# A nanobody against an Enterococcus integrase

The starting design is a 118-residue nanobody that sits against a helical surface of an integrase from Enterococcus, possibly a single domain of that protein. All structures and binding effects described here are predicted by computation, and none has been measured.

Target sequence: MEKWRVERVKAVLKDFHYMEQYIKKLEREILVHYQEAGRRNSNEEIRLDVLTTKFWTIHTHMQIRDLKRSSFAVKKLLEECDNDTETIINELYIKKFTQYTMQGLVNQRIILVSLSTAKRLRDRFFEELDKQLDF

Starting nanobody: QVQLVESGGGLVQAGGSLRLSCVVSGSLFFFNPMGWYRQAPGKQRELVAAIASDGSTLYVDSVKGRFTISKDNAKKTVYLQMNSLKPEDTADYFCNLNLAGNAGYGVWGQGTQVTVSS

The predicted pose of the binder on its target:
């Protein structure tokens, strides 16, 4: 898996708990833009404002869609994976402040697999999530 | 937490070129539409160019054909290639993770000054 795709997967997981709040902010911002665009009717300068508002509105709707799909993909994969995988993803990639390394999870028997197995479980989860992020 | 770092500004003669870079640290690079804005002394900040997550672009008329916005996913960087620079392009240039127009609650960089001498 390409390095930037790994970074995207990590970014999605890090933001997972904040996505719904962020989506609500985006939805509110769209409403404000529609109302402002409808109230400004000076012909010449409104033309640039209309094009800019239309561009941002369209692409903010696409962003909201993609964030919702990403949030759902994380929920689904966490529900479907084994307990060791879920613990790895939650402790190392979702939590804002991590308490463990992967070796630490193994050494403290928080997960019951070898370090090499733990890395393979994480990589499998990352590959499955990355497939869901290709819209 | 997201941070934006602009670079590439400077002093250049009219007709010259500069390439601005905006390195994005943090998670939103992959989802947010991004833009370059500029603010000249005594003026309001204005959009220059925008690029969406799908690669779609928008340019203001005053820069069309001269400026090009692009993204590099591997470097988490947004570029603004500025060619055929004019004195009226003199401004502070800001990178933004913009979220619904010029006044969205996006994340701003610190800015980089571009000065075009005649």
């Amino acid at each position: 898996m390409e390095k930037w795709r790994v970074e995207r997967v990590k970014a999605v997981l890090k933001d997972f708990h904040y996505m719904e709040q962020y989506i609500k902010k985006l939805e509110r911002e769209i409403l404000v833009h529609y109302q402002e665009a409808g109230r400004r009717n000076s012909n010449e300068e409104i033309r640039l404002d209309v094009l800019t508002t239309k561009f941002w509105t369209i692409h903010t709707h696409m962003q909201i869609r993609d964030l919702k799909r990403s949030s759902f993909a994380v929920k689904k994969l966490l529900e479907e994976c084994d307990n060791d995988t879920e613990t790895i993803i939650n402790e190392l990639y979702i939590k804002k402040f991590t308490q463990y390394t992967m070796q630490g999870l193994v050494n403290q028997r928080i997960i019951l697999v070898s370090l090499s197995t733990a890395k393979r479980l994480r990589d499998r989860f990352f590959e499955e999530l990355d497939k869901q992020l290709d819209f | 937490q997201v941070q934006l770092v602009e670079s590439g500004g400077g002093l250049v003669q009219a007709g010259g070129s500069l390439r601005l870079s905006c390195v994005v640290s943090g998670s939103l690079f992959f989802f947010n539409p991004m833009g370059w804005y500029r603010q000249a002394p005594g003026k309001q900040r204005e959009l220059v160019a925008a690029i969406a997550s799908d690669g779609s672009t928008l340019y203001v008329d005053s820069v069309k054909g001269r400026f090009t916005i692009s993204k590099d996913n591997a470097k988490k960087t947004v570029y603004l290639q500025m060619n055929s620079l004019k004195p009226e392009d003199t401004a502070d240039y800001f990178c933004n993770l913009n979220l619904a127009g010029n006044a969205g609650y996006g994340v701003w960089g610190q800015g980089t000054q571009v000065t075009v001498s005649s």

Residues are numbered sequentially along each chain, not by an antibody scheme. All three binding loops take part. In CDR1, Phe30 rests on the target's Trp4 and Arg8, and Phe31 on its Val12, Asp66 and Leu67. CDR2 covers the target's Phe55, Trp56, His59 and Met62, while CDR3 reaches its Tyr22, Lys25, Glu29, His33 and Trp56.

Each candidate carries substitutions in the nanobody and is compared with the current lead, initially the starting design.

## 1. What does Asn102 to Arg do?

Asn102, in CDR3, only grazes the target's His33, Thr52 and Trp56. Predicted binding is essentially unchanged with Arg, so the starting design remains the lead. Arg102 packs against His33 and the nanobody's Ala103 meets Trp56, but its Asn32 loses a hydrogen bond to the target's Tyr22. These changes may cancel out.

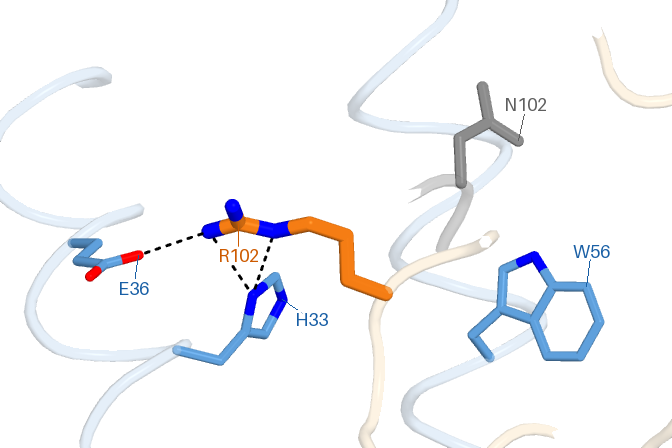
Asn102 to Arg near target His33, Glu36 and Trp56, with the old binder laid onto the new pose, the old side chain gray, the new one orange and target residues blue. In every panel, a dashed line is a polar contact in that particular model; a bond that most other predictions lack is treated as absent in the text.

## 2. How does Asn32 to Pro fare?

Asn32, in CDR1, hydrogen-bonds to the target's Tyr22 and Gln63. The candidate suffers a large predicted loss and is dropped. It cannot be placed reliably on the target, so its contacts are unknown. Proline restricts the backbone and lacks an amide hydrogen, which could distort the loop.

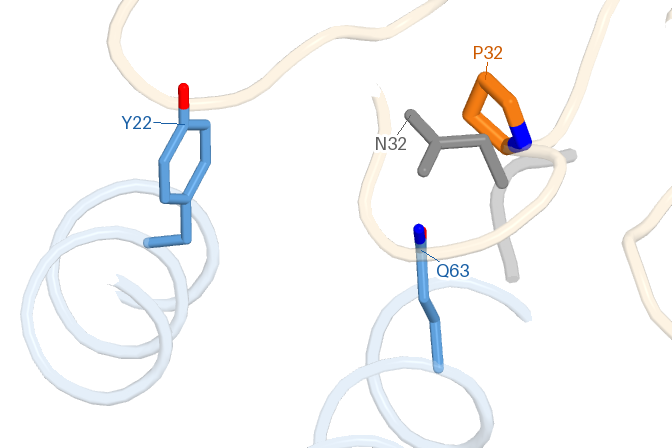
Asn32 to Pro, shown with target Tyr22 and Gln63.

## 3. What comes of Leu58 to Asn?

Leu58, in CDR2, lies against the target's Phe55. The result is a predicted loss, and Leu stays. Asn58 still touches Phe55, and CDR1 even adds contacts with the target's Asp15 and Gln63. A polar amide is probably a poorer partner for the aromatic ring than leucine's hydrocarbon branch.

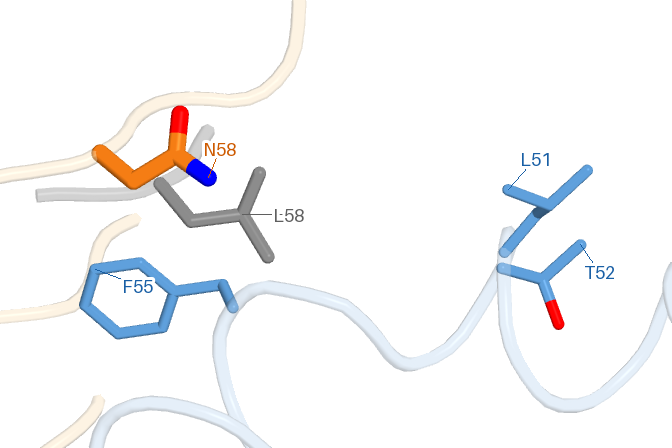
Leu58 to Asn beside target Leu51, Thr52 and Phe55.

## 4. What happens with Thr57 to Ile and Asn98 to Tyr?

Thr57, in CDR2, brushes the target's Phe55, while Asn98, in CDR3, packs against its Trp56. Together the substitutions give a predicted loss, and neither is kept. No dependable binding position emerges. Tyrosine may be too bulky beside Trp56, but its effect cannot be separated from that of Ile57.

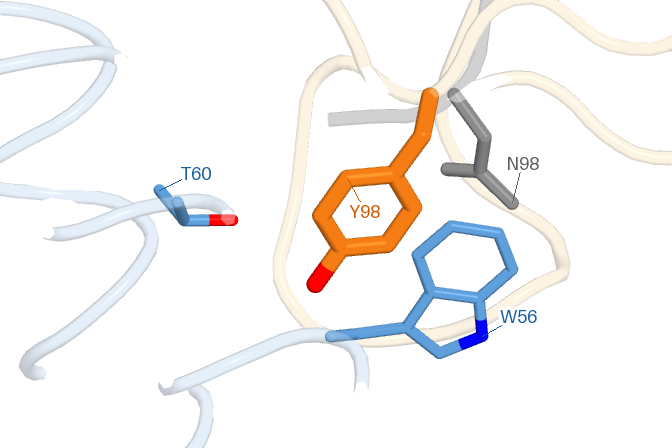
Asn98 to Tyr, shown with target Trp56 and Thr60.

## 5. What is the effect of Ser56 to Tyr?

Ser56, in CDR2, makes only glancing contact with the target's Phe55 and His59. A large predicted loss rules this candidate out. The modelled complex is too uncertain to interpret, though a big ring may crowd the helix or disturb the CDR2 turn. Light contact need not mean spare room.

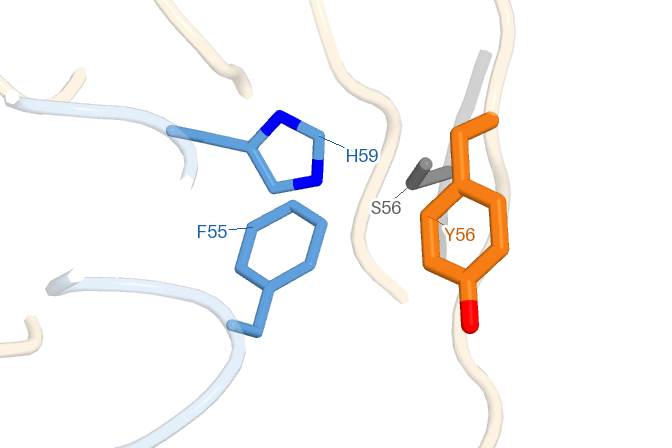
Ser56 to Tyr near target Phe55 and His59.

## 6. How does the design respond to Ile51 to Phe?

Ile51, at the base of CDR2, hardly reaches the target's Phe55. The prediction is a loss, so Ile is retained. Phe51 finds no consistent partner on the target, and the nanobody's Asn98 loses contact with target Trp56. This position usually faces into a nanobody's core, so the larger ring may shift the loops from beneath.

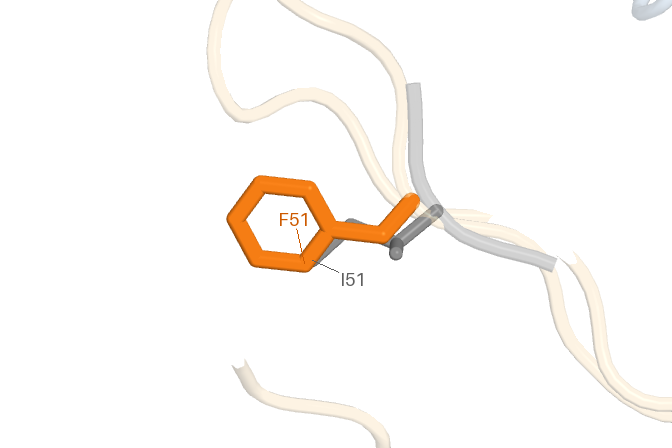
Ile51 to Phe, with no target residue close enough to be drawn.

## 7. What about Pro33 to Asp with Ala100 to Thr?

Pro33, in CDR1, rests on the target's Trp56 and His59, and Ala100, in CDR3, on its Glu29 and His33. The pair brings a predicted loss and is set aside. Asp33 keeps only His59, Thr100 moves onto Trp56, and the nanobody's Asn98 leaves that tryptophan. Putting a charge beside an aromatic patch could be costly, although either substitution may be responsible.

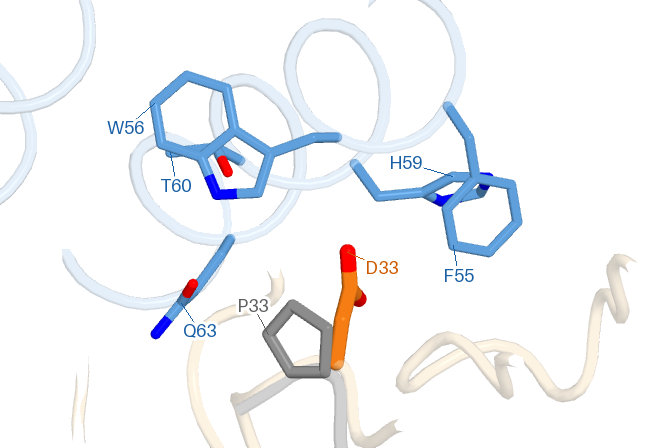
Pro33 to Asp among target Phe55, Trp56, His59, Thr60 and Gln63.

## 8. Where do Phe30 to Pro and Ser56 to Leu take the design?

Phe30, in CDR1, packs against the target's Trp4 and Arg8, while Ser56, in CDR2, skims its Phe55 and His59. The predicted loss is large, and the current lead stands. The candidate has no trustworthy placement on the target. Proline removes an aromatic contact and constrains CDR1, while leucine adds bulk where tyrosine also fared badly; either or both could be at fault.

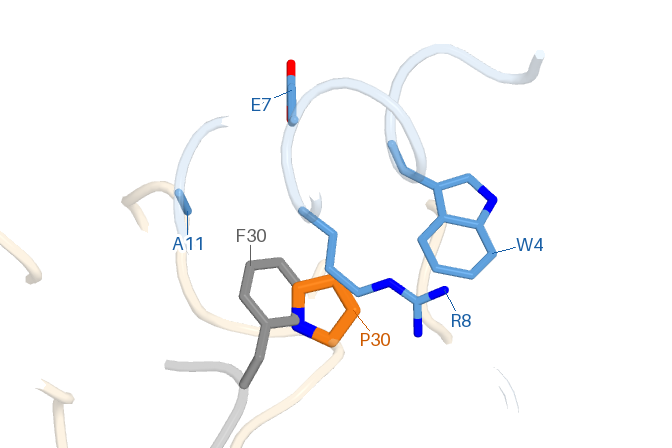
Phe30 to Pro, shown with target Trp4, Glu7, Arg8 and Ala11.

## 9. What follows from Phe30 to Ile and Thr57 to Val?

Phe30 again starts on the target's Trp4 and Arg8, with Thr57 at the fringe of its Phe55. This combination is also a predicted loss and is discarded. Ile30 holds Arg8 but not Trp4, and Val57 remains peripheral. The nanobody's Ser27 and Asn73 lose their packing on target Ala11 and Trp4, respectively. A flat ring at position 30 may secure this end of the interface, though Val57 could contribute to the loss.

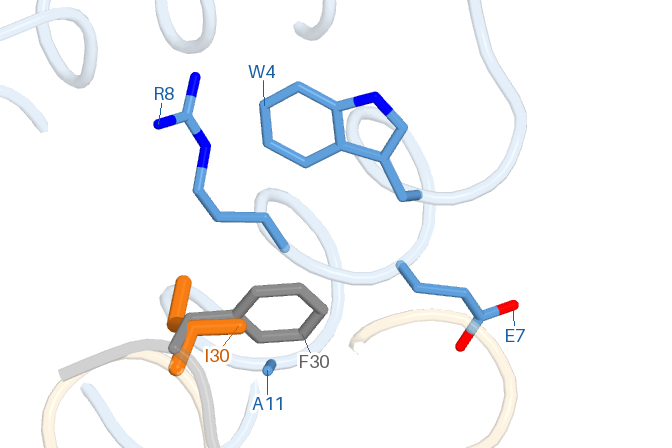
Phe30 to Ile beside target Trp4, Glu7, Arg8 and Ala11.

## 10. What do Phe31 to Tyr, Asn102 to Arg and Tyr105 to Glu do together?

Phe31, in CDR1, sits against the target's Val12, Asp66 and Leu67. In CDR3, Asn102 grazes target His33, Thr52 and Trp56, and Tyr105 lies on target Tyr22 and Lys25. The three produce a predicted gain, and this candidate becomes the current lead.

Tyr31 keeps the old contacts, adds the target's Met19, Ser70 and Phe135, and hydrogen-bonds to Ser70. Arg102 packs on His33 and forms a salt bridge with target Glu36, whereas Glu105 sits near the like charge of target Glu29. The backbone of the nanobody's Leu99 also gains a hydrogen bond to Tyr22. Tyrosine's added hydroxyl is a plausible contributor, especially as Arg102 alone made no difference, but the credit cannot be divided.

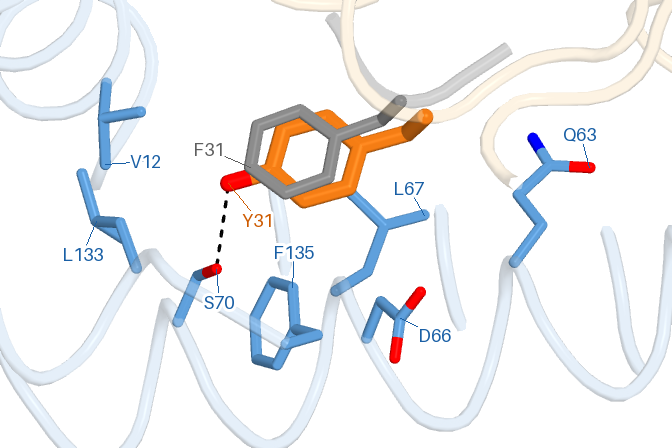
Phe31 to Tyr among target Val12, Gln63, Asp66, Leu67, Ser70, Leu133 and Phe135.

## 11. What does Ala100 to His change?

In the current lead, Ala100 of CDR3 touches the target's Glu29. Histidine gives a predicted loss and is not adopted. His100 packs on Glu29 without a hydrogen bond, and the nanobody's Tyr31 loses target Met19. In this setting the ring seems to add bulk without a compensating polar interaction.

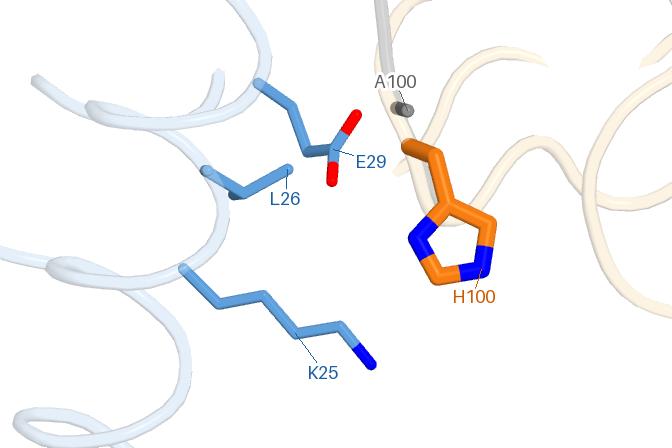
Ala100 to His near target Lys25, Leu26 and Glu29.

## 12. How does Asn32 to Ala turn out?

Asn32, in CDR1, hydrogen-bonds to the target's Tyr22 and Gln63 and also packs against Gln63. A predicted gain makes Ala32 part of the current lead. Alanine only just reaches Gln63, and the nanobody's Leu99 loses both its packing and its backbone hydrogen bond to Tyr22. The contacts do not explain the gain. Perhaps a small side chain lets the loop settle, without the backbone restriction that proline imposes.

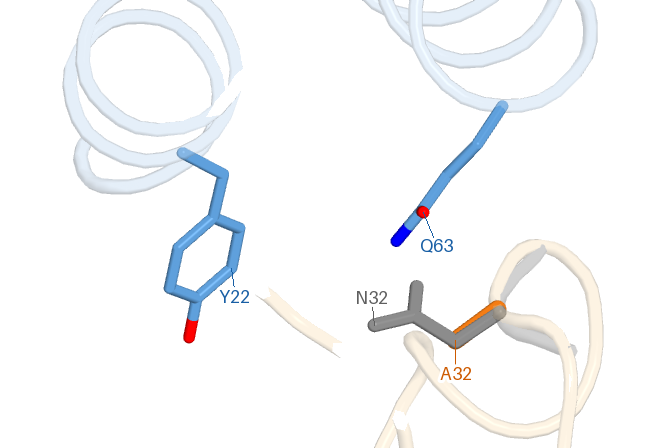
Asn32 to Ala beside target Tyr22 and Gln63.

## 13. What results from Tyr31 to Ile?

Tyr31, in CDR1, contacts the target's Val12, Met19, Asp66, Leu67, Ser70 and Phe135, with a hydrogen bond to Ser70. The change causes a large predicted loss, so Tyr stays. Ile31 reaches only target Gln63, Asp66 and Leu67, and the nanobody's Arg102 loses a hydrogen bond to target His33. The shorter, branched side chain apparently cannot fill a pocket that accommodates an aromatic ring, and it has no hydroxyl for Ser70.

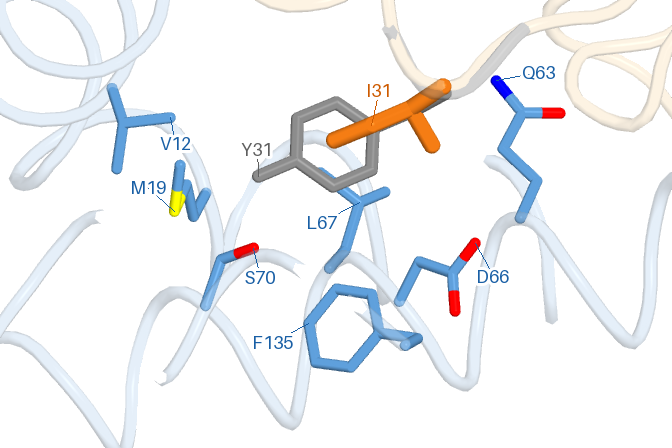
Tyr31 to Ile among target Val12, Met19, Gln63, Asp66, Leu67, Ser70 and Phe135.

## 14. How do Ala50 to Leu and Leu58 to Arg fare?

Both positions belong to CDR2 and touch the target's Phe55, with Ala50 also against its Trp56. The outcome is a predicted loss, leaving the current lead in place. Leu50 keeps Phe55 but trades Trp56 for target Thr52, and Arg58 stays on Phe55. Leucine may be too long at position 50, or arginine, like asparagine earlier, too polar at 58.

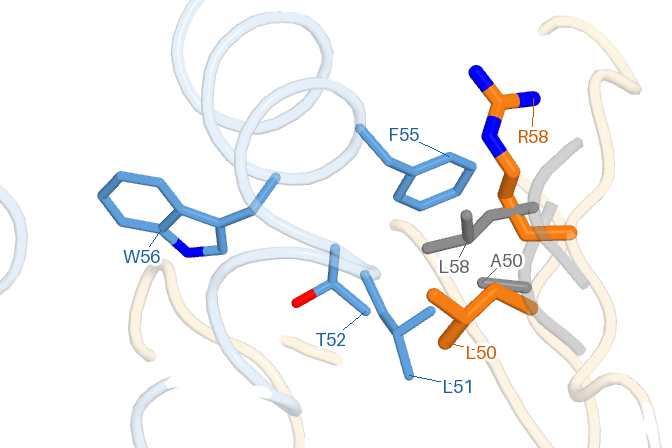
Ala50 to Leu and Leu58 to Arg, shown with target Leu51, Thr52, Phe55 and Trp56.

## 15. And Ala50 to Val on its own?

Ala50 again begins against the target's Phe55 and Trp56. Valine leaves predicted binding about level and is not carried forward. Val50 keeps both contacts, while the nanobody's Gln1 meets target Tyr18 and its Pro33 leaves target His59. The site appears to tolerate a little more hydrocarbon without rewarding it.

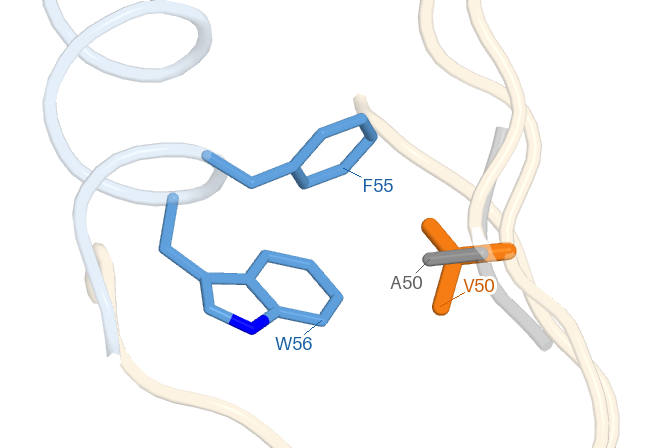
Ala50 to Val beside target Phe55 and Trp56.

## 16. What happens when Ala100 to His is paired with Gly101 to Glu?

In CDR3, Ala100 touches the target's Glu29, and Gly101 lightly brushes its Leu26, His33, Trp56 and Thr60. The pair yields a predicted gain and becomes the current lead.

His100 now hydrogen-bonds to Glu29, while Glu101 merely grazes target Thr52. The nanobody's Asn98 gains a hydrogen bond to target Tyr22 and a backbone one to Trp56. Its Tyr31 exchanges target Met19 for Gln63, and its Pro33 and Ala50 leave Trp56. Replacing flexible glycine may reshape CDR3 so that histidine can bond. However, the earlier His100 candidate also lacked Ala32, so Glu101 cannot be singled out.

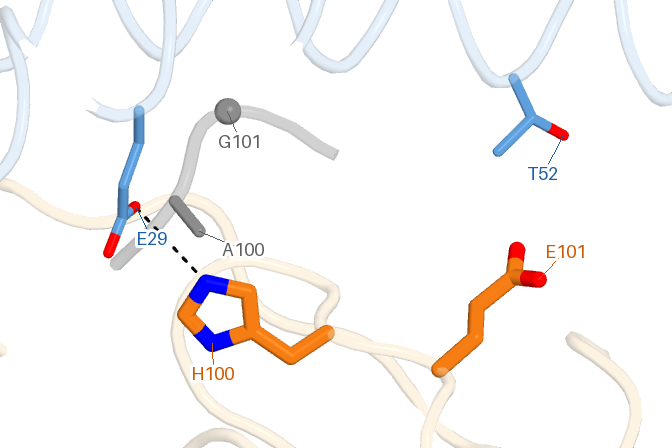
Ala100 to His and Gly101 to Glu near target Glu29 and Thr52, with the old binder laid onto the new pose.

## 17. What difference does Asp54 to Gln make?

Asp54, in CDR2, rests against the target's Met62. There is no clear predicted change, and Asp is kept. Gln54 hydrogen-bonds to target His59 instead, the nanobody's Gln1 meets target Tyr18, and its Ala52 loses target Phe55. This looks like an even exchange of contacts.

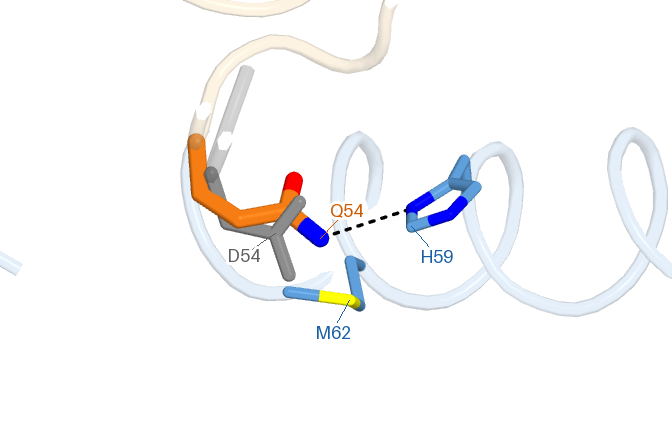
Asp54 to Gln near target His59 and Met62.

## The final design

Candidate 16 is the best overall, with a large predicted gain over the start and a confidently modelled interface. It carries Phe31 to Tyr, Asn32 to Ala, Ala100 to His, Gly101 to Glu, Asn102 to Arg and Tyr105 to Glu.

Final nanobody: QVQLVESGGGLVQAGGSLRLSCVVSGSLFFYAPMGWYRQAPGKQRELVAAIASDGSTLYVDSVKGRFTISKDNAKKTVYLQMNSLKPEDTADYFCNLNLHERAGEGVWGQGTQVTVSS

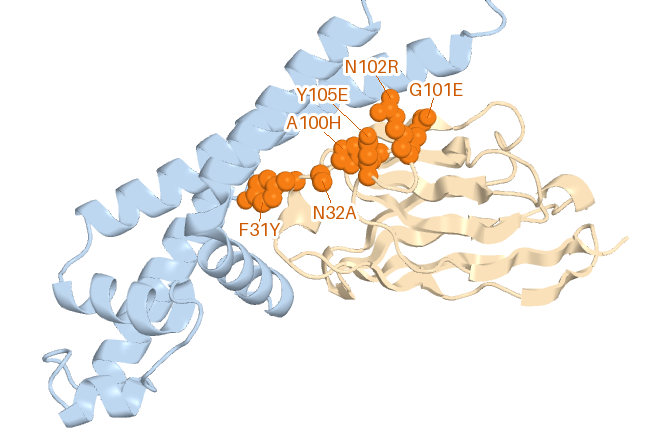
The whole final complex, with the target pale blue, the nanobody pale orange and side chains that differ from the start as orange spheres.

## What this target wants from a binder

The predictions favor aromatic side chains in CDR1: Phe30 against the target's Trp4 and Arg8, and Tyr31 in the pocket formed by its Val12, Leu67 and Phe135, bonding to its Ser70. Alongside them, the nanobody's Ser27 hydrogen-bonds to target Asp15, and alanine is preferred at position 32.

Over the target's Phe55 and His59, compact or nonpolar side chains are favored: Pro33, Ala50, Ala52 and Leu58. The nanobody's Leu99 covers target Phe55 and Trp56. Polar partners complete the modelled interface, with Asn98 bonding to target Tyr22 and Gln63, framework Asp61 pairing with target Arg47, and His100 bonding to target Glu29. That histidine is favored only in the design that also has Ala32 and Glu101.

The predictions argue against proline at nanobody position 32, isoleucine at 31, bulky rings at 51 or 56, and polar replacements for Leu58. Less certainly, since these changes came in pairs, they discourage removing the ring at 30, adding charge at 33 or enlarging Asn98.